The target is a peptidase A2 domain-containing protein from Acidobacteriota, possibly just one domain of the full protein. The site spans its N-terminal strand, a second strand nearer the C-terminus and the surrounding loops.

Target sequence: MPKLSFRVEYKYKDEFGILLPVALRCADRETGFFARVDTGASFCIFQRLHAETVGIAVESGAPMRISTVTGGFLAFAHRVALGVLGIEVEATVYFAEDPAMPRDVLGQTGWLDRMRFGLVDHDRDLYLSHYDDPAEEEYYPLDSR

Starting design, a 72-residue minibinder: MARVRVRRLELWKKYDDLSELVREYMGEGDLRDFAKRRDEETGEIYFYTFTIRDGALYIYRARLEDAEFERE

This is the structural model for those sequences.
């Protein structure tokens, strides 16, 4: 019988999507905010304010235009540490140039691709672990199984 | 630490090219989009588990009654 292990269980609120508390760290500074788990976002994308709070010079990163249904916006890449529910990763994330861009999302590259999820939406229960946990690979057979 | 034992974990959906998901409007790719509260076709409540491997999204599921949850 397959057995899955997850480091944390989190009860989310029904009306706001899955919002997770994020600790963003750069050097010896840290800031906290909630970000939406967004499977449609290629990257983690955060508000300019968070970068400034941890001392990041936003425009010093590599630029990229983030495409959206309504157009696009300019963002800049930076290597940071992300702590989410006690799970830590280092990732390249993007900060919006425009201080009025209001969204914080945890996207595919850099966060979702490092995680394993369990979900019972009826009970609003999210289960989360780091993908590279050795015990987790024993419970997730390769595609050929 | 939470553990889930499942009798019948099945591969339910696979998205071979994540770029198809990226076409969706930001905020429309909620993790819950794949895991409705109650499945409209089967009438069942499921435990879902998700992985991304080699640029593809794999979604497995088991009926909730086939899953046992244990916490430490």
């Amino acid at each position: 019988m397959p057995k899955l292990s997850f480091r944390v269980e989190y009860k989310y609120k029904d009306e706001f999507g899955i919002l997770l508390p994020v600790a963003l760290r750069c050097a010896d500074r840290e800031t906290g905010f909630f970000a939406r788990v967004d499977t449609g976002a290629s990257f983690c994308i955060f508000q300019r304010l968070h970068a400034e709070t941890v001392g990041i010079a936003v425009e010093s990163g590599a630029p990229m235009r983030i495409s959206t249904v309504t157009g696009g916006f300019l963002a800049f890449a930076h290597r940071v540490a992300l702590g989410v529910l006690g799970i830590e990763v280092e990732a390249t994330v993007y900060f919006a140039e425009d201080p009025a861009m209001p969204r914080d999302v945890l996207g595919q590259t850099g966060w979702l691709d490092r995680m394993r999820f369990g979900l019972v939406d009826h009970d609003r229960d999210l289960y989360l672990s780091h993908y590279d946990d050795p015990a987790e690979e024993e419970y997730y057979p390769l595609d050929s199984r | 630490m939470a553990r889930v034992r499942v009798r019948r974990l099945e591969l339910w959906k696979k998205y071979d090219d994540l770029s198809e998901l990226v076409r969706e409007y930001m905020g429309e790719g909620d993790l819950r989009d794949f895991a409705k509260r109650r499945d409209e076709e089967t009438g069942e409540i499921y435990f879902y588990t998700f992985t991304i491997r080699d640029g593809a999204l794999y979604i497995y599921r088991a009926r909730l009654e086939d899953a046992e949850f244990e916490r430490e």

All structures and binding outcomes here are computed predictions, and none has been measured.

At the start, the binder's first strand pairs with target P2 to F6, and its third with target F117 to L119. A long binder loop runs past target R36 to T39. Swaps always refer to the binder, and each trial is compared with the incumbent, the best design so far.

Trial 1, G29S/D30N/F47V, is predicted to bind far worse. No reliable pose emerges, so only the old contacts offer clues. Binder D30 forms a salt bridge with target R36, which neutral asparagine cannot keep. Binder F47, on the third strand, lies against target L4, F6, G118 and V120, a patch valine may be too small to cover. Serine also constrains the loop at G29. Any of these could be responsible.

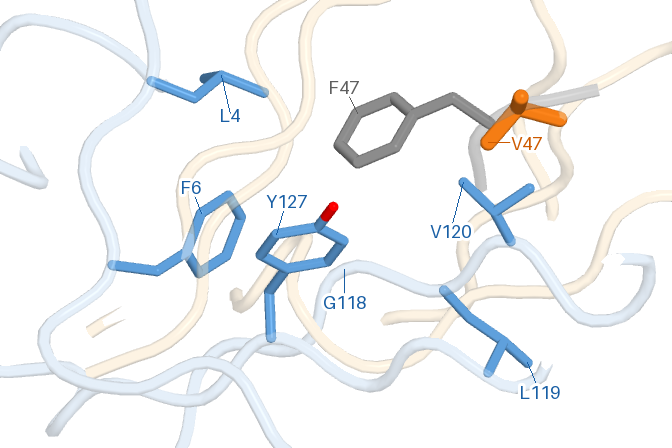
F47V overlaid on the incumbent's pose near target L4, F6 and V120, with the old side chain gray, the new one orange and target residues blue. Here and below, any dashes link polar atoms that lie close in one sampled model; the text goes by what most predictions agree on, which may be fewer bonds.

In trial 2, R3A/V4L/L21H, predicted binding is far worse, with no dependable pose. Alanine removes a likely repulsion between binder R3 and target K3. However, leucine replaces the strand-friendly V4, which pairs with target L4 and touches F6, and histidine adds polarity where binder L21 only grazes the target. Their effects can't be separated.

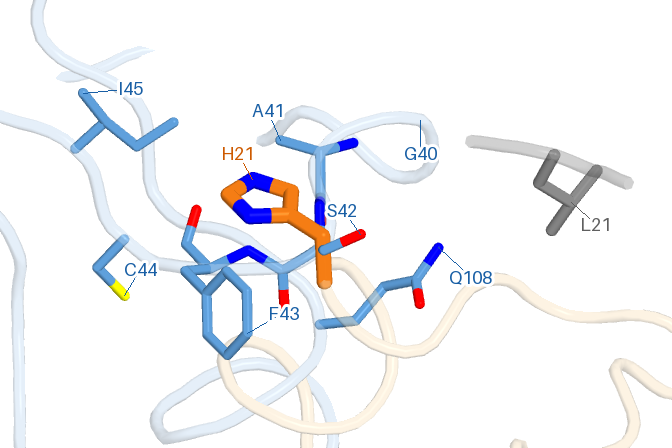
L21H placed on the incumbent's pose, beside target G40 to I45 and Q108.

Trial 3 makes R5W/V6I/L31Y and is also predicted to bind far worse, leaving the pose uncertain. Binder R5 and V6 sit against the target's first few residues, while loop residue L31 nestles among target I18, V37, T39 and F117. Tyrosine's bulk and hydroxyl may suit that mostly greasy pocket poorly, though all three swaps add size.

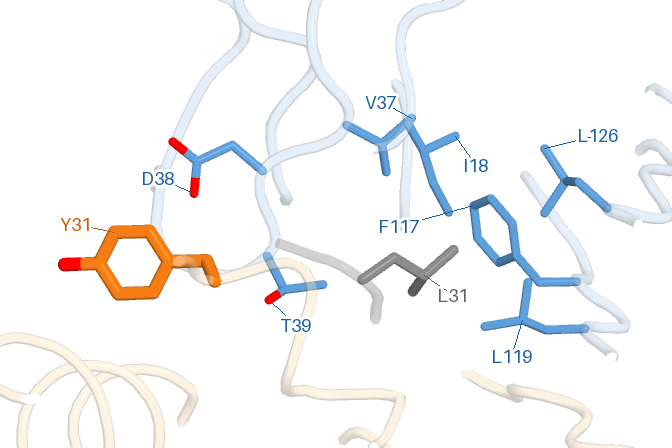
L31Y superimposed on the incumbent's pose, among target I18, V37, T39 and F117.

R7W/G27Y/I52R, trial 4, gives far worse predicted binding and no trustworthy pose. Binder R7 rests on target M1, the G27 backbone hydrogen bonds to target R36 and D38, and I52 contacts target L112 and D113. Tyrosine could disrupt a loop shape that needs glycine, and arginine trades away a compact hydrophobic contact.

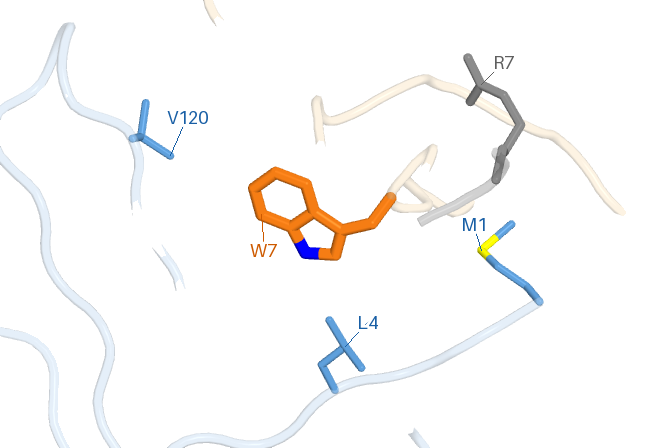
R7W overlaid on the incumbent's pose, with target M1, L4 and V120.

For trial 5, V4D/I45H/R53W, the prediction is far worse binding, in a shifted pose. Binder D4 has no stable contact where valine paired with target L4, and neighboring binder residues 2 and 6 lose their backbone hydrogen bonds too. Binder H45 still meets target H122, and W53 touches target L142 instead of Y131. Aspartate is a poor strand former, making it a plausible but unisolated cause of the unzipping.

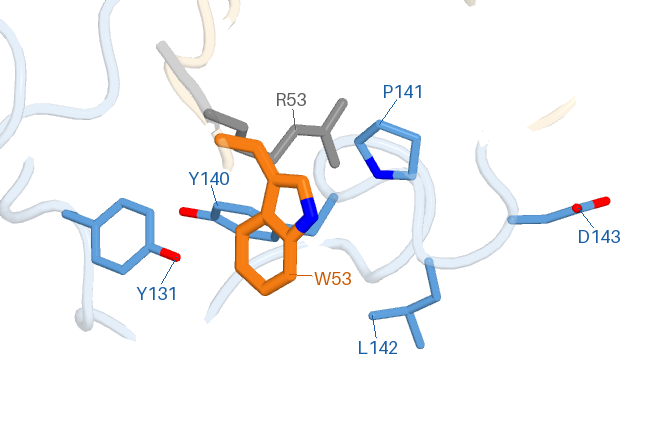
R53W with target Y131 and Y140 to D143.

Trial 6, F34I/I45L/R53H, is predicted to bind about as well as the incumbent, which stays. Binder I34 and L45 keep their predecessors' contacts with target T39 and H122, while H53 only brushes target Y131. These positions seem to have some latitude.

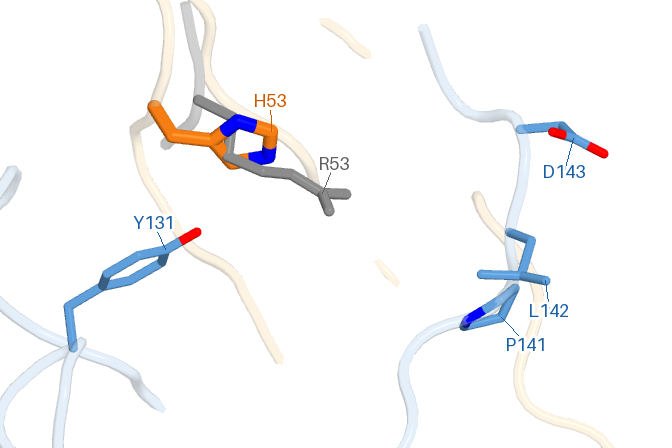
R53H alongside target Y131, P141, L142 and D143.

Trial 7 is V6M alone, and it is predicted to bind far worse. Valine lies against target P2 and shares a backbone hydrogen bond with it, whereas methionine hardly reaches target M1 or P2. Farther off, binder Y25 loses target V69, and M26 loses target R103 and V105. The flexible side chain apparently fails to hold the strand's end in this design.

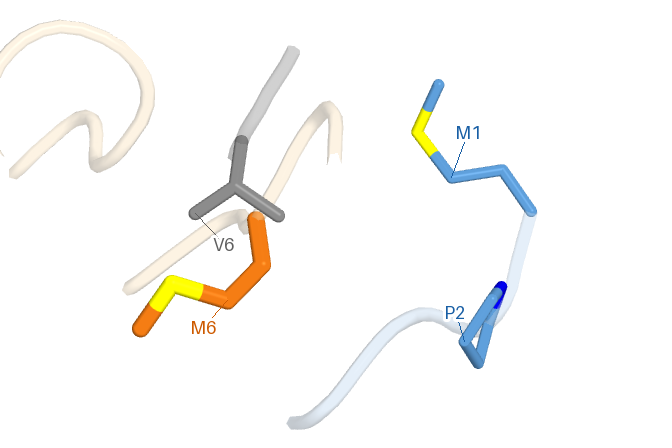
V6M next to target M1 and P2.

With V6P/Y25H/T49V in trial 8, modelled binding is far worse and the pose unresolved. Proline lacks the backbone NH used in strand pairing, a possible problem opposite target P2. Valine lacks the hydroxyl of binder T49, which hydrogen bonds to target Y140 and the F117 backbone. Histidine also offers target V69 less hydrophobic surface than tyrosine.

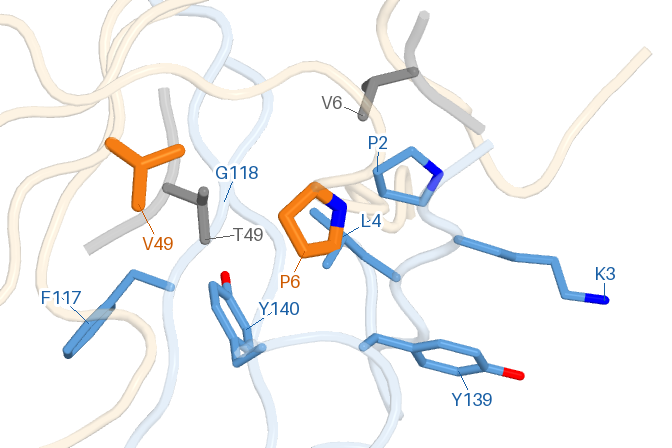
T49V and V6P laid over the incumbent's pose, near target P2, L4, F117 and Y140.

Trial 9 brings L18M/G27L/Y60F, predicted to bind far worse and without a credible pose. Binder L18 touches target Q108 and Y60 touches target Y140, and both replacements are fairly conservative. That makes the loss of glycine beside target R36 and D38 the natural suspect, although it is not tested alone.

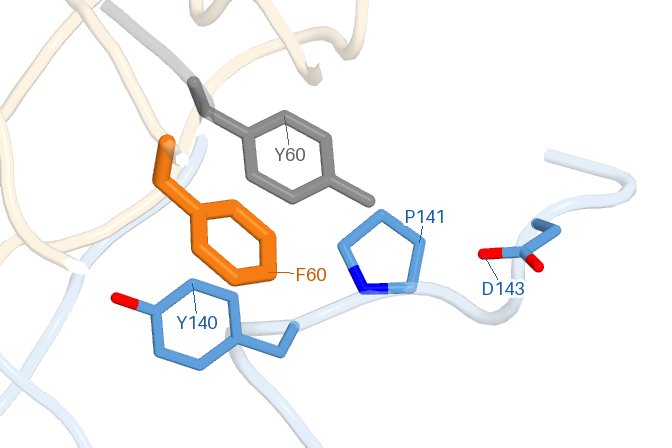
Y60F set on the incumbent's pose, with target Y140, P141 and D143.

Trial 10, R37L/Y46L/F47M, comes out far worse in predicted binding, and its placement is unreliable. Leucine cannot keep binder R37's salt bridge with target D14, and methionine removes the ring lying against target L4 and F6. Binder Y46 has little direct contact, but might support the fold.

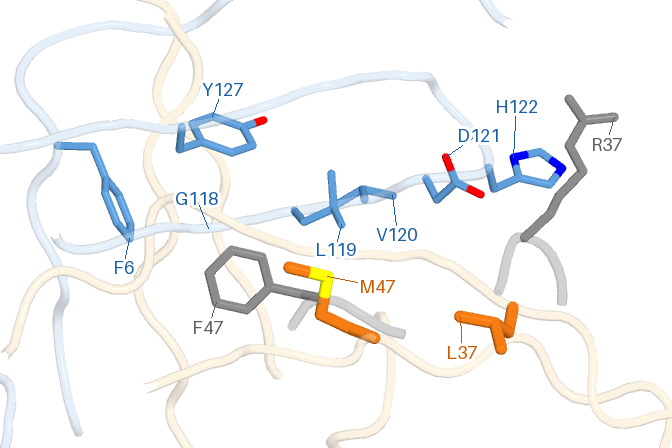
R37L and F47M overlaid on the incumbent's pose, near target F6, V120, D121 and H122.

L31F/Y46V/F50W in trial 11 is expected to bind far worse, again with no convincing pose. Binder L31 and F50 both contact target F117, so enlarging them together may crowd that area. The strand swap at Y46 could also contribute.

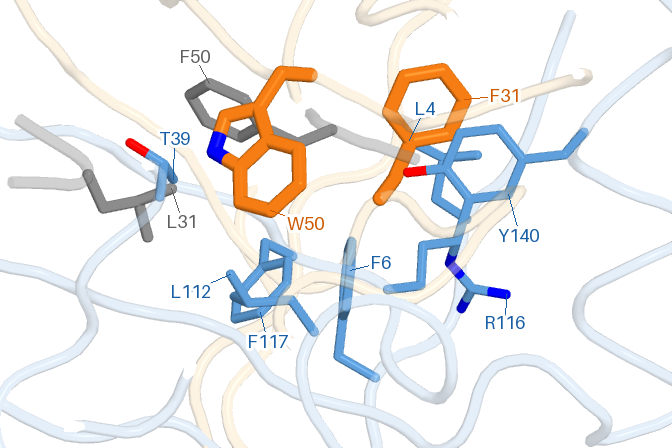
L31F and F50W superimposed on the incumbent's pose, with target T39, L112, R116 and F117.

Trial 12 tests R32Q, which is predicted to bind worse. The binder's glutamine still lies against target Y12, G17, I18 and D121, and adds hydrogen bonds to D121 and the G17 backbone. It loses the salt bridge with target D14, however, suggesting that neutral hydrogen bonds don't replace a positive charge in this acidic region.

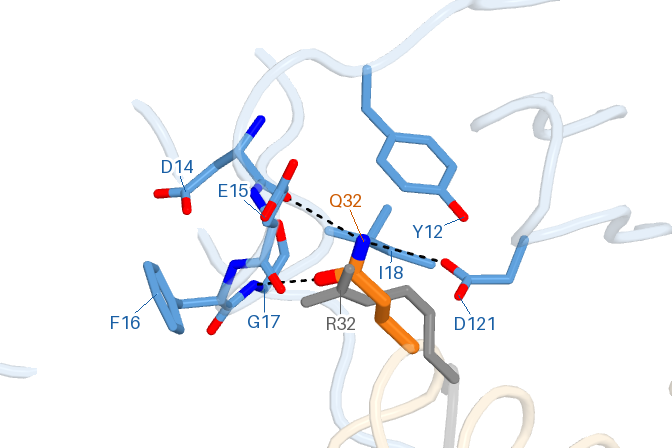
R32Q among target Y12, D14, G17, I18 and D121.

Trial 13, A2V, is predicted to bind better and becomes the incumbent. Like alanine, the binder's valine pairs with the backbone of target F6 and touches target Y127. Elsewhere, binder R53 picks up target L142 and F69 loses target V120. The contacts don't clearly explain the gain, but valine's strand preference and larger hydrophobic surface are plausible reasons.

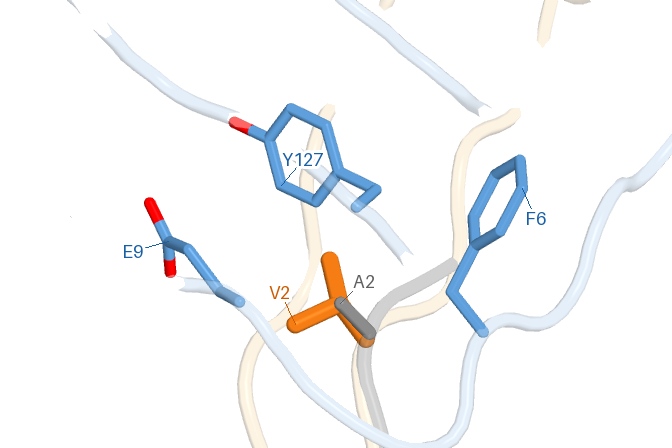
A2V beside target F6, E9 and Y127.

On that background, I45V in trial 14 leaves predicted binding essentially unchanged, and is not kept. The smaller binder side chain still contacts target H122, so isoleucine's extra carbon appears dispensable.

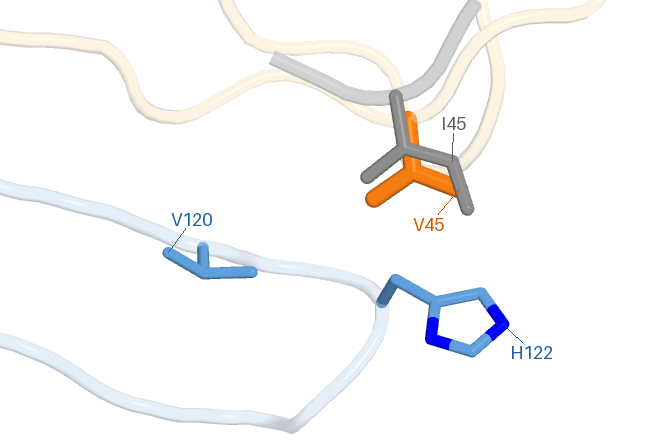
I45V with target V120 and H122.

Trial 15, F47R, is predicted to bind far worse, and no firm pose is found. This isolates binder position 47, where phenylalanine covers target L4, F6, G118 and V120. Burying a charge on that nonpolar patch is probably costly. A need for the ring would also fit the earlier trials containing valine or methionine here.

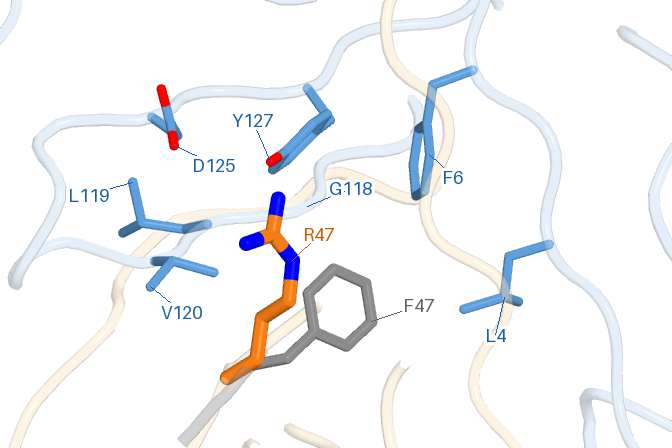
F47R placed on the incumbent's pose, against target L4, F6, G118 and V120.

R3M/G29V/R37K makes no real difference to predicted binding in trial 16, so the incumbent stands. Binder M3 settles against target K3 and S5. Binder V29 keeps a backbone hydrogen bond with target T39 and adds side-chain contact with T39 and G40, but loses the bonds to R36 and D38. Binder K37 preserves the salt bridges that arginine makes in the incumbent with target D14 and D121, suggesting either positive residue can serve.

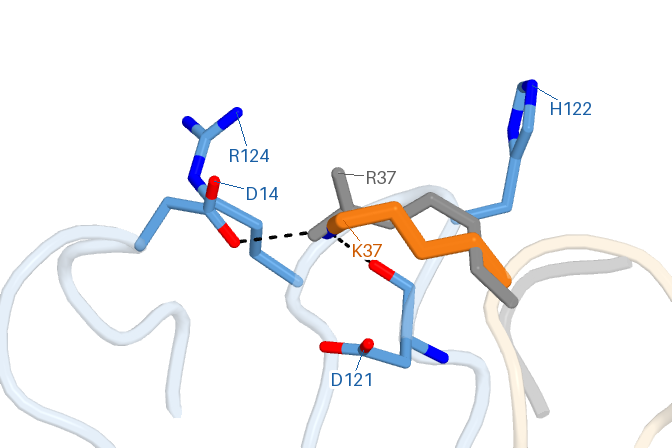
R37K near target D14, D121, H122 and R124.

In trial 17, R32E is predicted to bind worse. The binder's glutamate keeps contact with target Y12, G17 and I18 and hydrogen bonds to the G17 backbone, but puts negative charge near target D121. Together with R32Q, this points to a preference for positive charge, even though R32 has no salt bridge in this incumbent's model.

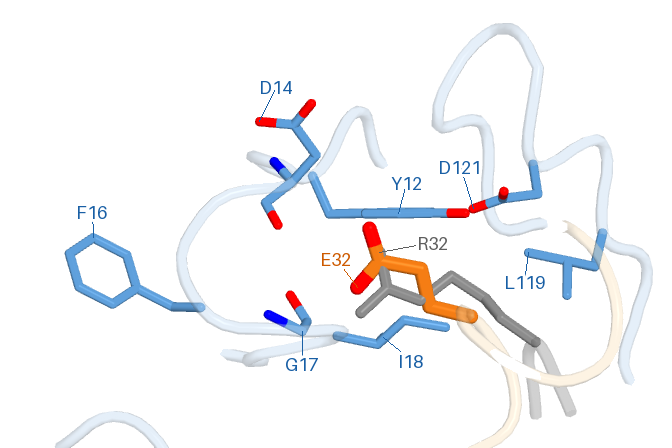
R32E among target Y12, D14, G17, I18 and D121.

Trial 18, V6M/I45V/F50L, is predicted to bind better and takes over as incumbent. Binder M6 keeps the backbone bond to target P2 and lies against both P2 and L4. Binder V45 stays on target H122, while L50 retains its pairing and contact with target F117 but gives up L119. Binder R3 also gains a salt bridge with target E136.

V6M alone was strongly unfavorable in the starting design, so its effect seems to depend on context, perhaps on A2V or F50L. I45V alone was neutral, and F50L is never isolated, so no single swap can take the credit.

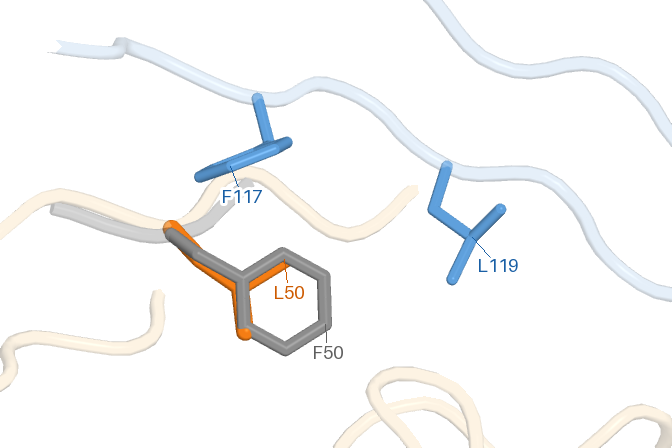
F50L with target F117 and L119.

The best design overall therefore carries A2V/V6M/I45V/F50L. It is predicted to bind far better than the start, with a confidently modelled interface.

Final sequence: MVRVRMRRLELWKKYDDLSELVREYMGEGDLRDFAKRRDEETGEVYFYTLTIRDGALYIYRARLEDAEFERE

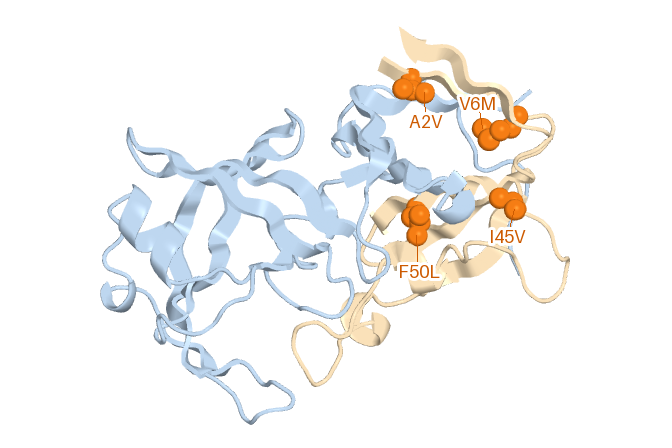
The whole final complex, with the target pale blue, the binder pale orange and side chains that differ from the start as orange spheres.

For this target, the predictions favor a binder that pairs along both exposed strand segments. Opposite target P2 to F6, that means hydrophobic strand formers, with valine at binder positions 2 and 4. Position 6 takes valine or, in the final context, methionine. Opposite target F117 to V120, the favored designs keep phenylalanine at 47, threonine's hydroxyl at 49 and a hydrophobic residue at 50, with I52 nearby on target L112. Position 45 accepts isoleucine, leucine or valine.

In the binder's loop, the predictions favor arginine at 32 and arginine or lysine at 37, facing target D14 and D121. The best design also retains G27, D30 against target R36, and L31 in the pocket by target I18 and F117, though the evidence for these comes from combined swaps.

The clearest things to avoid are arginine on the hydrophobic patch at binder 47 and loss of the positive charge at 32. More tentatively, the predictions disfavor aspartate or proline in the first strand, bulky residues at 27 and aromatic rings at 31.